Nanobody substitutions against a DUF4468 domain-containing protein

The target is a DUF4468 domain-containing protein from Ignavibacteria.

Target sequence, possibly a single domain: MKTFFSLFFFATLAFAQSENWIPVYSDEDKSAYINVTGLNAYQEGDIFVWIQEEYSNALQMEEIDEKIYKVKSYYMISKELKRYSLLDVIYYDEDSNVVKSYSYEHKYDKPEFKYSSPILKNTDMEKILAKCLEVIGNTKP

Starting nanobody, numbered sequentially along the chain: QVQLVESGGGLVQAGGSLRLSCAASGFTSIILSMAWYRQAPGKEREWVAAILGDGGFTKYADSVKGRFTISRDNAKNTVYLQMNSLKPEDTAVYYCYVFAGGRYWGQGTQVTVSA

Folding the sequences together gives this model.
Amino acid sequence: MKTFFSLFFFATLAFAQSENWIPVYSDEDKSAYINVTGLNAYQEGDIFVWIQEEYSNALQMEEIDEKIYKVKSYYMISKELKRYSLLDVIYYDEDSNVVKSYSYEHKYDKPEFKYSSPILKNTDMEKILAKCLEVIGNTKP
Amino acid sequence: QVQLVESGGGLVQAGGSLRLSCAASGFTSIILSMAWYRQAPGKEREWVAAILGDGGFTKYADSVKGRFTISRDNAKNTVYLQMNSLKPEDTAVYYCYVFAGGRYWGQGTQVTVSA
């Protein structure tokens, strides 16, 4: 099945044109949001969602010379299996310039690697899944 | 209560191998990076290797490329450092590092490589 071209094209346009971030979790160190634009069209299967984390104090990573103020991450989430995989991550400086980005899309063509990580209880990813499901449920009759 | 528990250090002869482990527990934040640092006696702490995201990208200091391999078991939130072809200059305390909404350090594990 060679259908990725259409989905990729629409996702890129939707991201550039429509940002609808809602809060999921916040504390004194960071705030986390999900972009609900893609969730409004959800019907079944894996949930694909952008997550944005903004930090109160700049963080430094040895791998990246610049100070990091914001991270956007694109996740594929199985609500049935309670597992997820990171597909893309983008690191930003204080002026919201992209400093570094990584993509892992080719890694899930093998079934045993499709969902690399469990969603554990009392974690931010559990809260993110719950919020995604709330949004999906509110957009249905 | 966040914990980083390191293990696998010890004494080994030059040319030998060791595998370090660091089990991360109690983290509620998404772990964005896990890494190993080391500090030899009388020297500054230096970065050794890092693994980003869910394990899709790895990076190494020039001094260990080709000899050390970092890997991650996401189900256990455990990072490993496989150290092969060890040299006396690899002797140091090795520290686990996690970036997850903040910076977290392990207690360190001693690696000693005898000539």

All structures and effects on binding described here are computed estimates that no experiment has tested.

1. Binder Thr28 forms a backbone-to-backbone hydrogen bond with target Asp124, and binder Phe99 rests against target Leu59 and Met61. What does Thr28Trp/Phe99Leu do?

Result: The variant is a much poorer predicted binder, with no reliable placement on the target. Added bulk at 28 or loss of the ring at 99 could be responsible.

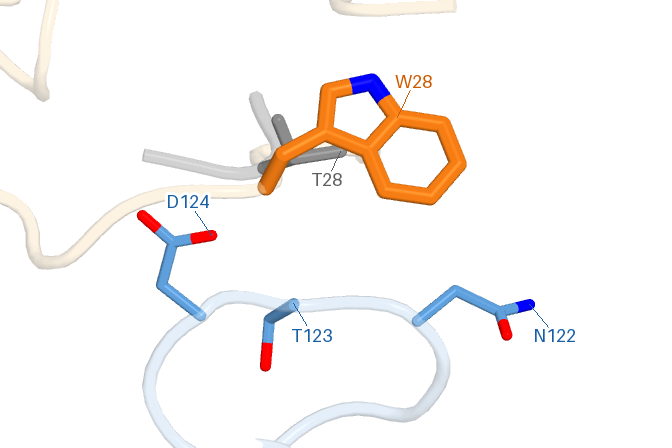
Thr28Trp near target Asn122, Thr123 and Asp124, with the old side chain gray, the new one orange and target residues blue. Throughout, dashed lines are the polar contacts of just the one model drawn; the text goes by what most predictions agree on, which may be fewer bonds.

2. Binder Ser29 grazes target Lys30 and Asp124, while binder Tyr97 just reaches target Gln60. How does Ser29Gly/Tyr97Ile fare?

Result: The pair is predicted to be about neutral and is not kept. Gly29 retains the light contacts and Ile97 makes no lasting ones, suggesting that neither original side chain contributes much here.

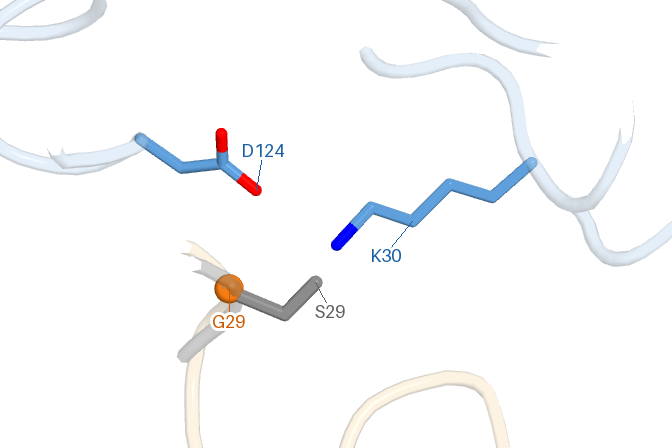
Ser29Gly beside target Lys30 and Asp124.

3. What if Ser29Glu puts a negative charge at that same position, next to target Lys30 and Asp124?

Result: The substitution is predicted to be deleterious, and the binding mode becomes uncertain. Repulsion from the target's aspartate may outweigh attraction to its lysine.

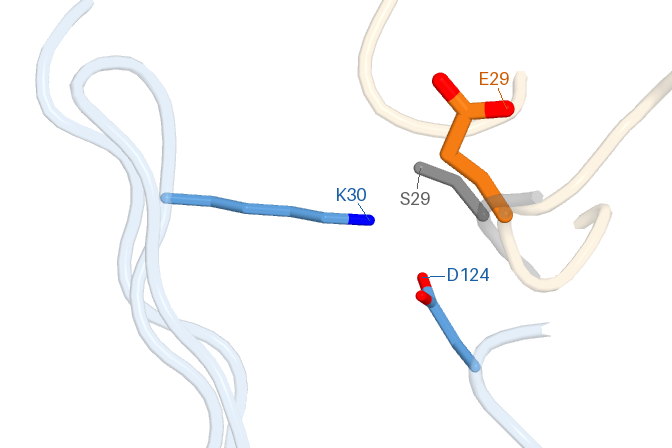
Ser29Glu beside target Lys30 and Asp124.

4. Binder Lys59 lightly contacts target Glu63, and binder Gly101 brushes target Asp29 and Tyr55. What follows from Lys59Leu/Gly101Ser?

Result: This is a poorer predicted binder, without a dependable model of the complex. Removing a positive charge near a target glutamate may hurt, but the two substitutions cannot be separated.

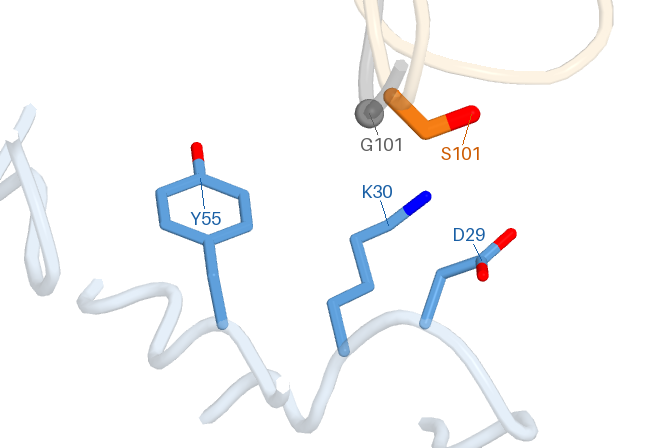
Gly101Ser with target Asp29, Lys30 and Tyr55.

5. How does Gly101Asp alone, replacing the glycine near target Asp29 and Tyr55, compare with the current lead?

Result: It is predicted to be deleterious, and its contacts cannot be assigned with confidence. A carboxylate close to target Asp29 is plausibly repelled.

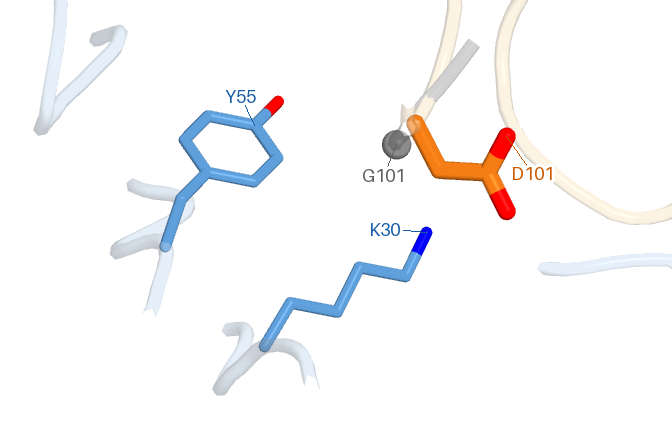
Gly101Asp with target Lys30 and Tyr55.

6. In CDR1, Thr28 bonds to the backbone of target Asp124, and Ser33 hydrogen-bonds to target Glu63. What is the effect of Thr28Val/Ser33Asn?

Result: The pair is predicted to be strongly deleterious and yields no convincing complex. Valine could in principle keep the backbone bond, and asparagine can donate hydrogen bonds, so the cause is unclear.

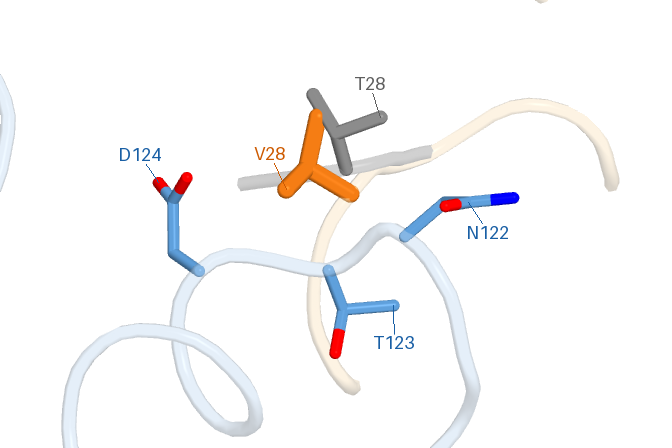
Thr28Val, overlaid on the current lead's pose, near target Asn122, Thr123 and Asp124.

7. Binder Ile30 lies against target Met125, and binder Ser33 bonds to target Glu63. What happens with Ile30Thr/Ser33Phe?

Result: The variant is a poorer predicted binder whose position is uncertain. Threonine offers less nonpolar surface, and phenylalanine puts a bulky ring near a charged group; either might be costly.

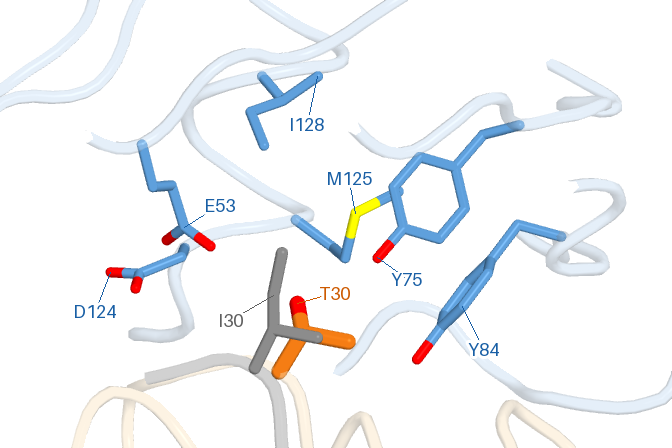
Ile30Thr among target Tyr75, Tyr84, Met125 and Ile128.

8. In CDR3, Phe99 contacts target Leu59 and Met61, and Gly101 skims target Asp29 and Tyr55. What does moving the aromatic ring with Phe99Ile/Gly101Tyr do?

Result: A poorer predicted binder emerges, with no trustworthy binding mode. Lost packing at 99 or crowding at 101 may explain it. The starting design remains the current lead.

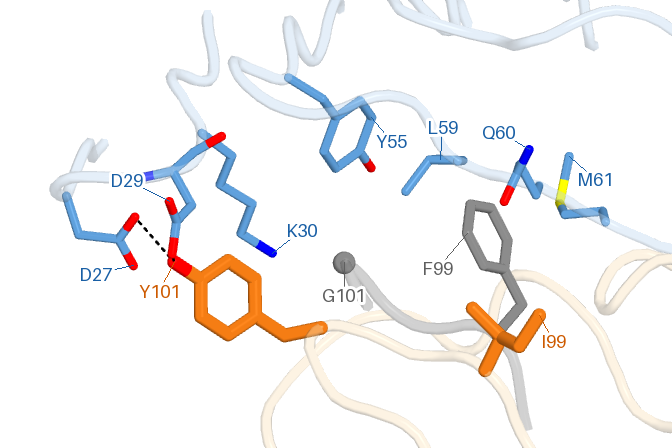
Phe99Ile/Gly101Tyr near target Asp29, Tyr55, Leu59 and Met61.

9. Binder Gly102, also in CDR3, has no consistent contact with the target. How does Gly102Arg fare?

Result: The variant is a better predicted binder and becomes the current lead. Arg102 lies against target Asp29 and forms a salt bridge with it, a charge pairing that probably drives the gain. Elsewhere, binder Leu32 gains contact with target Tyr55 and binder Leu52 with target Met61, while binder Ser33 loses its bond to target Glu63.

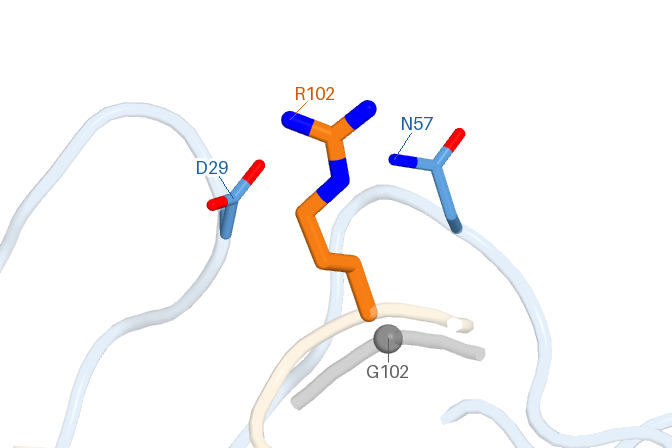
Gly102Arg with target Asp29 and Asn57.

10. Binder Leu32 now sits against target Tyr55 and Val71, and binder Leu52 against target Met61 and Tyr102. What comes of Leu32Met/Leu52Ser?

Result: The combination is predicted to be strongly deleterious, leaving the complex poorly defined. A small polar serine probably cannot replace leucine's hydrophobic packing, although the methionine may share the blame.

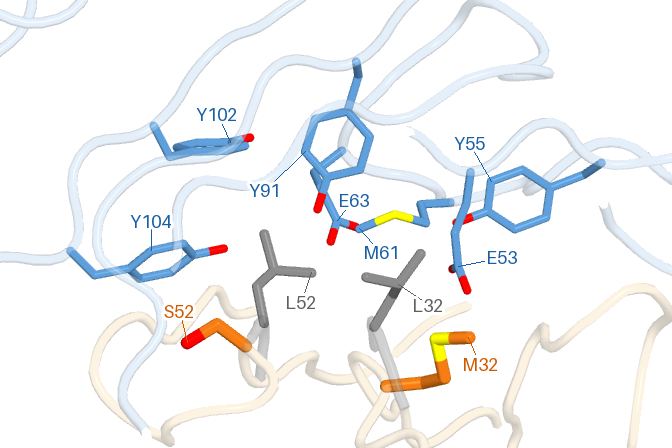
Leu32Met/Leu52Ser, overlaid on the current lead's pose, near target Tyr55, Met61, Tyr91 and Tyr102.

11. Binder Tyr97 makes only glancing contact with target Leu59 and Gln60. What does removing its hydroxyl with Tyr97Phe do?

Result: The substitution is predicted to be roughly neutral and is not carried forward. Phe97 has no persistent target contact. The binder regains the bond from Ser33 to target Glu63 but loses the Arg102 salt bridge, changes that may offset each other.

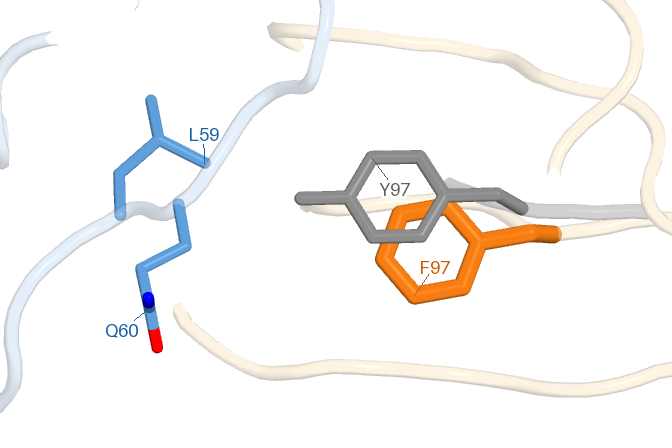
Tyr97Phe beside target Leu59 and Gln60.

12. Binder Arg102 both touches target Asp29 and pairs with its charge. What is the effect of Arg102Tyr?

Result: This is a much poorer predicted binder. Tyr102 still contacts target Asp29 and hydrogen-bonds to it, but a neutral hydroxyl seems a poor substitute for a positive charge. Binder Leu32 and Phe99 also lose their packing against target Tyr55.

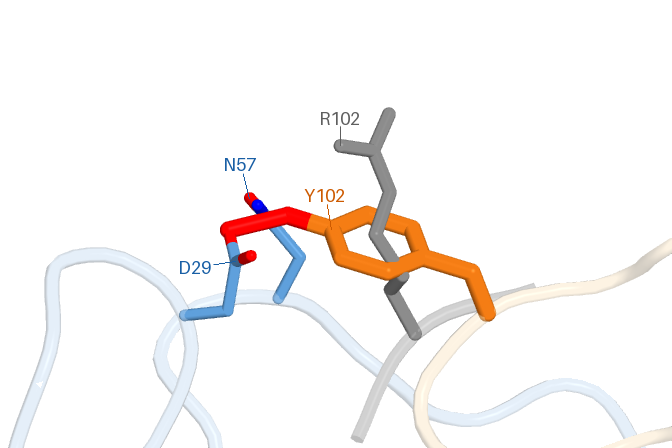
Arg102Tyr with target Asp29 and Asn57.

13. In the current lead, binder Ser33 only grazes target Met61. How does Ser33Gln compare?

Result: It is predicted to be beneficial, and the variant becomes the current lead. Gln33 lightly touches target Leu59, Gln60 and Met61, and binder Asp54 gains packing against target Leu86. The longer reach may help, though such faint contacts do not fully explain the gain.

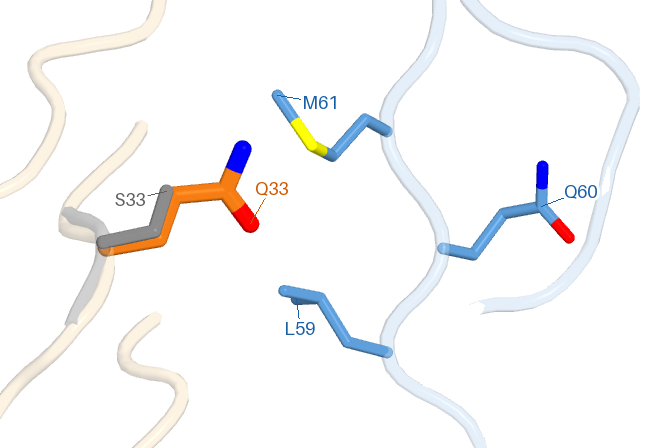
Ser33Gln alongside target Leu59, Gln60 and Met61.

14. Binder Phe99 now rests on target Tyr55, Ala58 and Leu59, and binder Arg102 on target Asp29. What happens with Phe99Met/Arg102Lys?

Result: Predicted binding is essentially unchanged, so the current lead stays. Met99 fits against target Leu59, Gln60 and Met61, and Lys102 forms a salt bridge with target Asp29. Preserving nonpolar character at 99 and positive charge at 102 likely explains the tolerance.

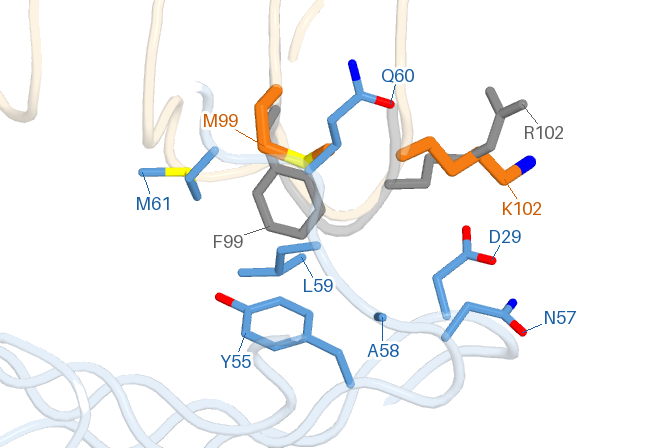
Phe99Met/Arg102Lys near target Asp29, Tyr55, Leu59, Gln60 and Met61.

15. Binder Gly101 sits at the edge of target Asp29, Lys30 and Tyr55. What does Gly101Tyr do on its own?

Result: The substitution is predicted to be strongly deleterious. Tyr101 presses against all three residues, but binder Leu32 and Phe99 lose their packing with target Tyr55, as does binder Leu52 with target Met61. The large ring appears to displace more useful contacts than it supplies.

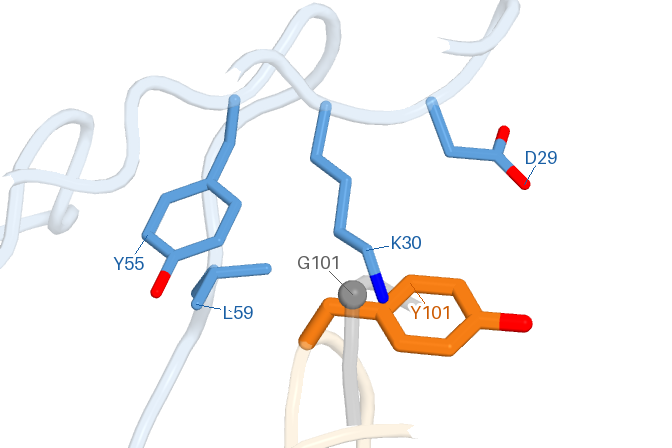
Gly101Tyr with target Asp29, Lys30, Tyr55 and Leu59.

16. Binder Asp54, in CDR2, hydrogen-bonds to target Ser116 and the backbone of target Leu86, and nestles against both. How does Asp54Asn fare?

Result: The variant is a poorer predicted binder. Asn54 keeps the interactions with target Ser116 but neither bonds to nor packs against target Leu86. Giving up that contact with nothing in its place may account for the decline.

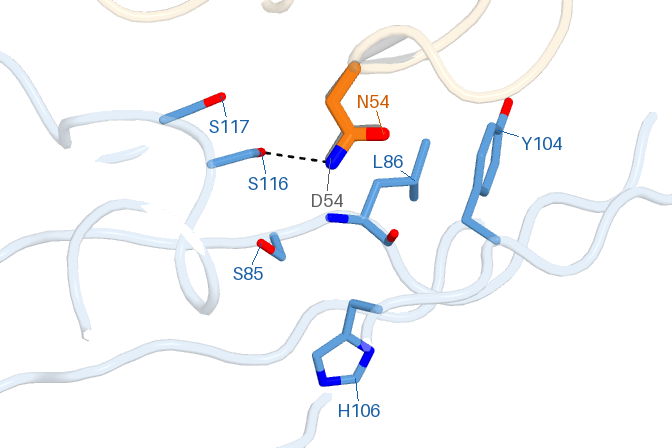
Asp54Asn near target Ser85, Leu86 and Ser116.

17. With binder Asp54 bonded to target Leu86 and Ser116, and binder Gly101 brushing target Asp29, Lys30 and Tyr55, what does Asp54Leu/Gly101Pro do?

Result: The pair is predicted to be beneficial and is kept. The nanobody shifts on the target: Leu54 lies against target Tyr84, Ser85, Leu86 and Ser116, and Pro101 against target Tyr55 and Leu59. Broader nonpolar contact may repay the lost hydrogen bonds, and proline may stiffen CDR3, but neither substitution can be credited alone.

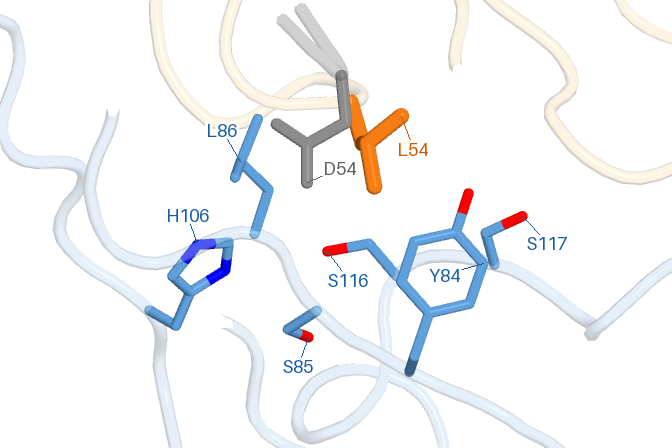
Asp54Leu near target Tyr84, Ser85, Leu86 and Ser116.

The best design overall carries Ser33Gln/Asp54Leu/Gly101Pro/Gly102Arg and is a much better predicted binder than the start, with a confidently modeled interface.

Final sequence: QVQLVESGGGLVQAGGSLRLSCAASGFTSIILQMAWYRQAPGKEREWVAAILGLGGFTKYADSVKGRFTISRDNAKNTVYLQMNSLKPEDTAVYYCYVFAPRRYWGQGTQVTVSA

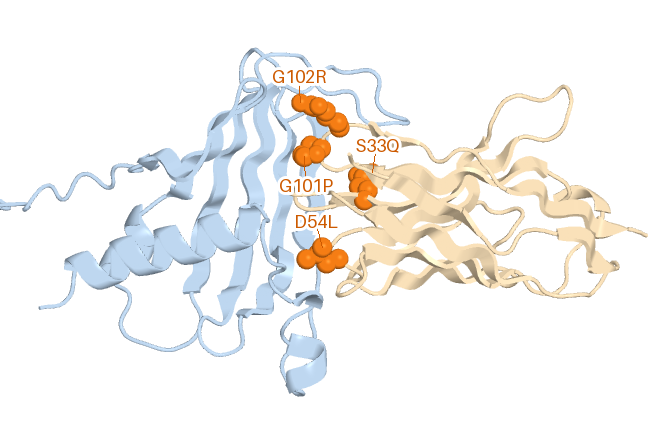
The final complex, with the target pale blue, the binder pale orange and side chains that differ from the start as orange spheres.

For this target, the predictions favor nonpolar side chains against its tyrosine-rich surface. Binder Ile30 meets target Tyr75 and Tyr84; binder Leu32 and Phe99 meet target Tyr91; and binder Leu52 and Phe57 meet target Tyr104. Leucine at binder position 54 and proline at 101 are favored together, and methionine at 99 is tolerated alongside lysine at 102.

They also favor positive charge facing the target's acidic loops, most clearly at binder position 102, opposite target Asp29. In the final model, binder Arg45 and Arg103 likewise pair with target Glu62, while binder Thr28 retains its backbone bond to target Asp124. Glutamine is preferred to serine at binder position 33.

The predictions argue against acidic residues at binder positions 29 and 101, tyrosine at 101 or 102, and asparagine at 54. Small polar replacements for binder Ile30 or Leu52 and changes to binder Thr28 also look risky, although that evidence comes only from paired substitutions.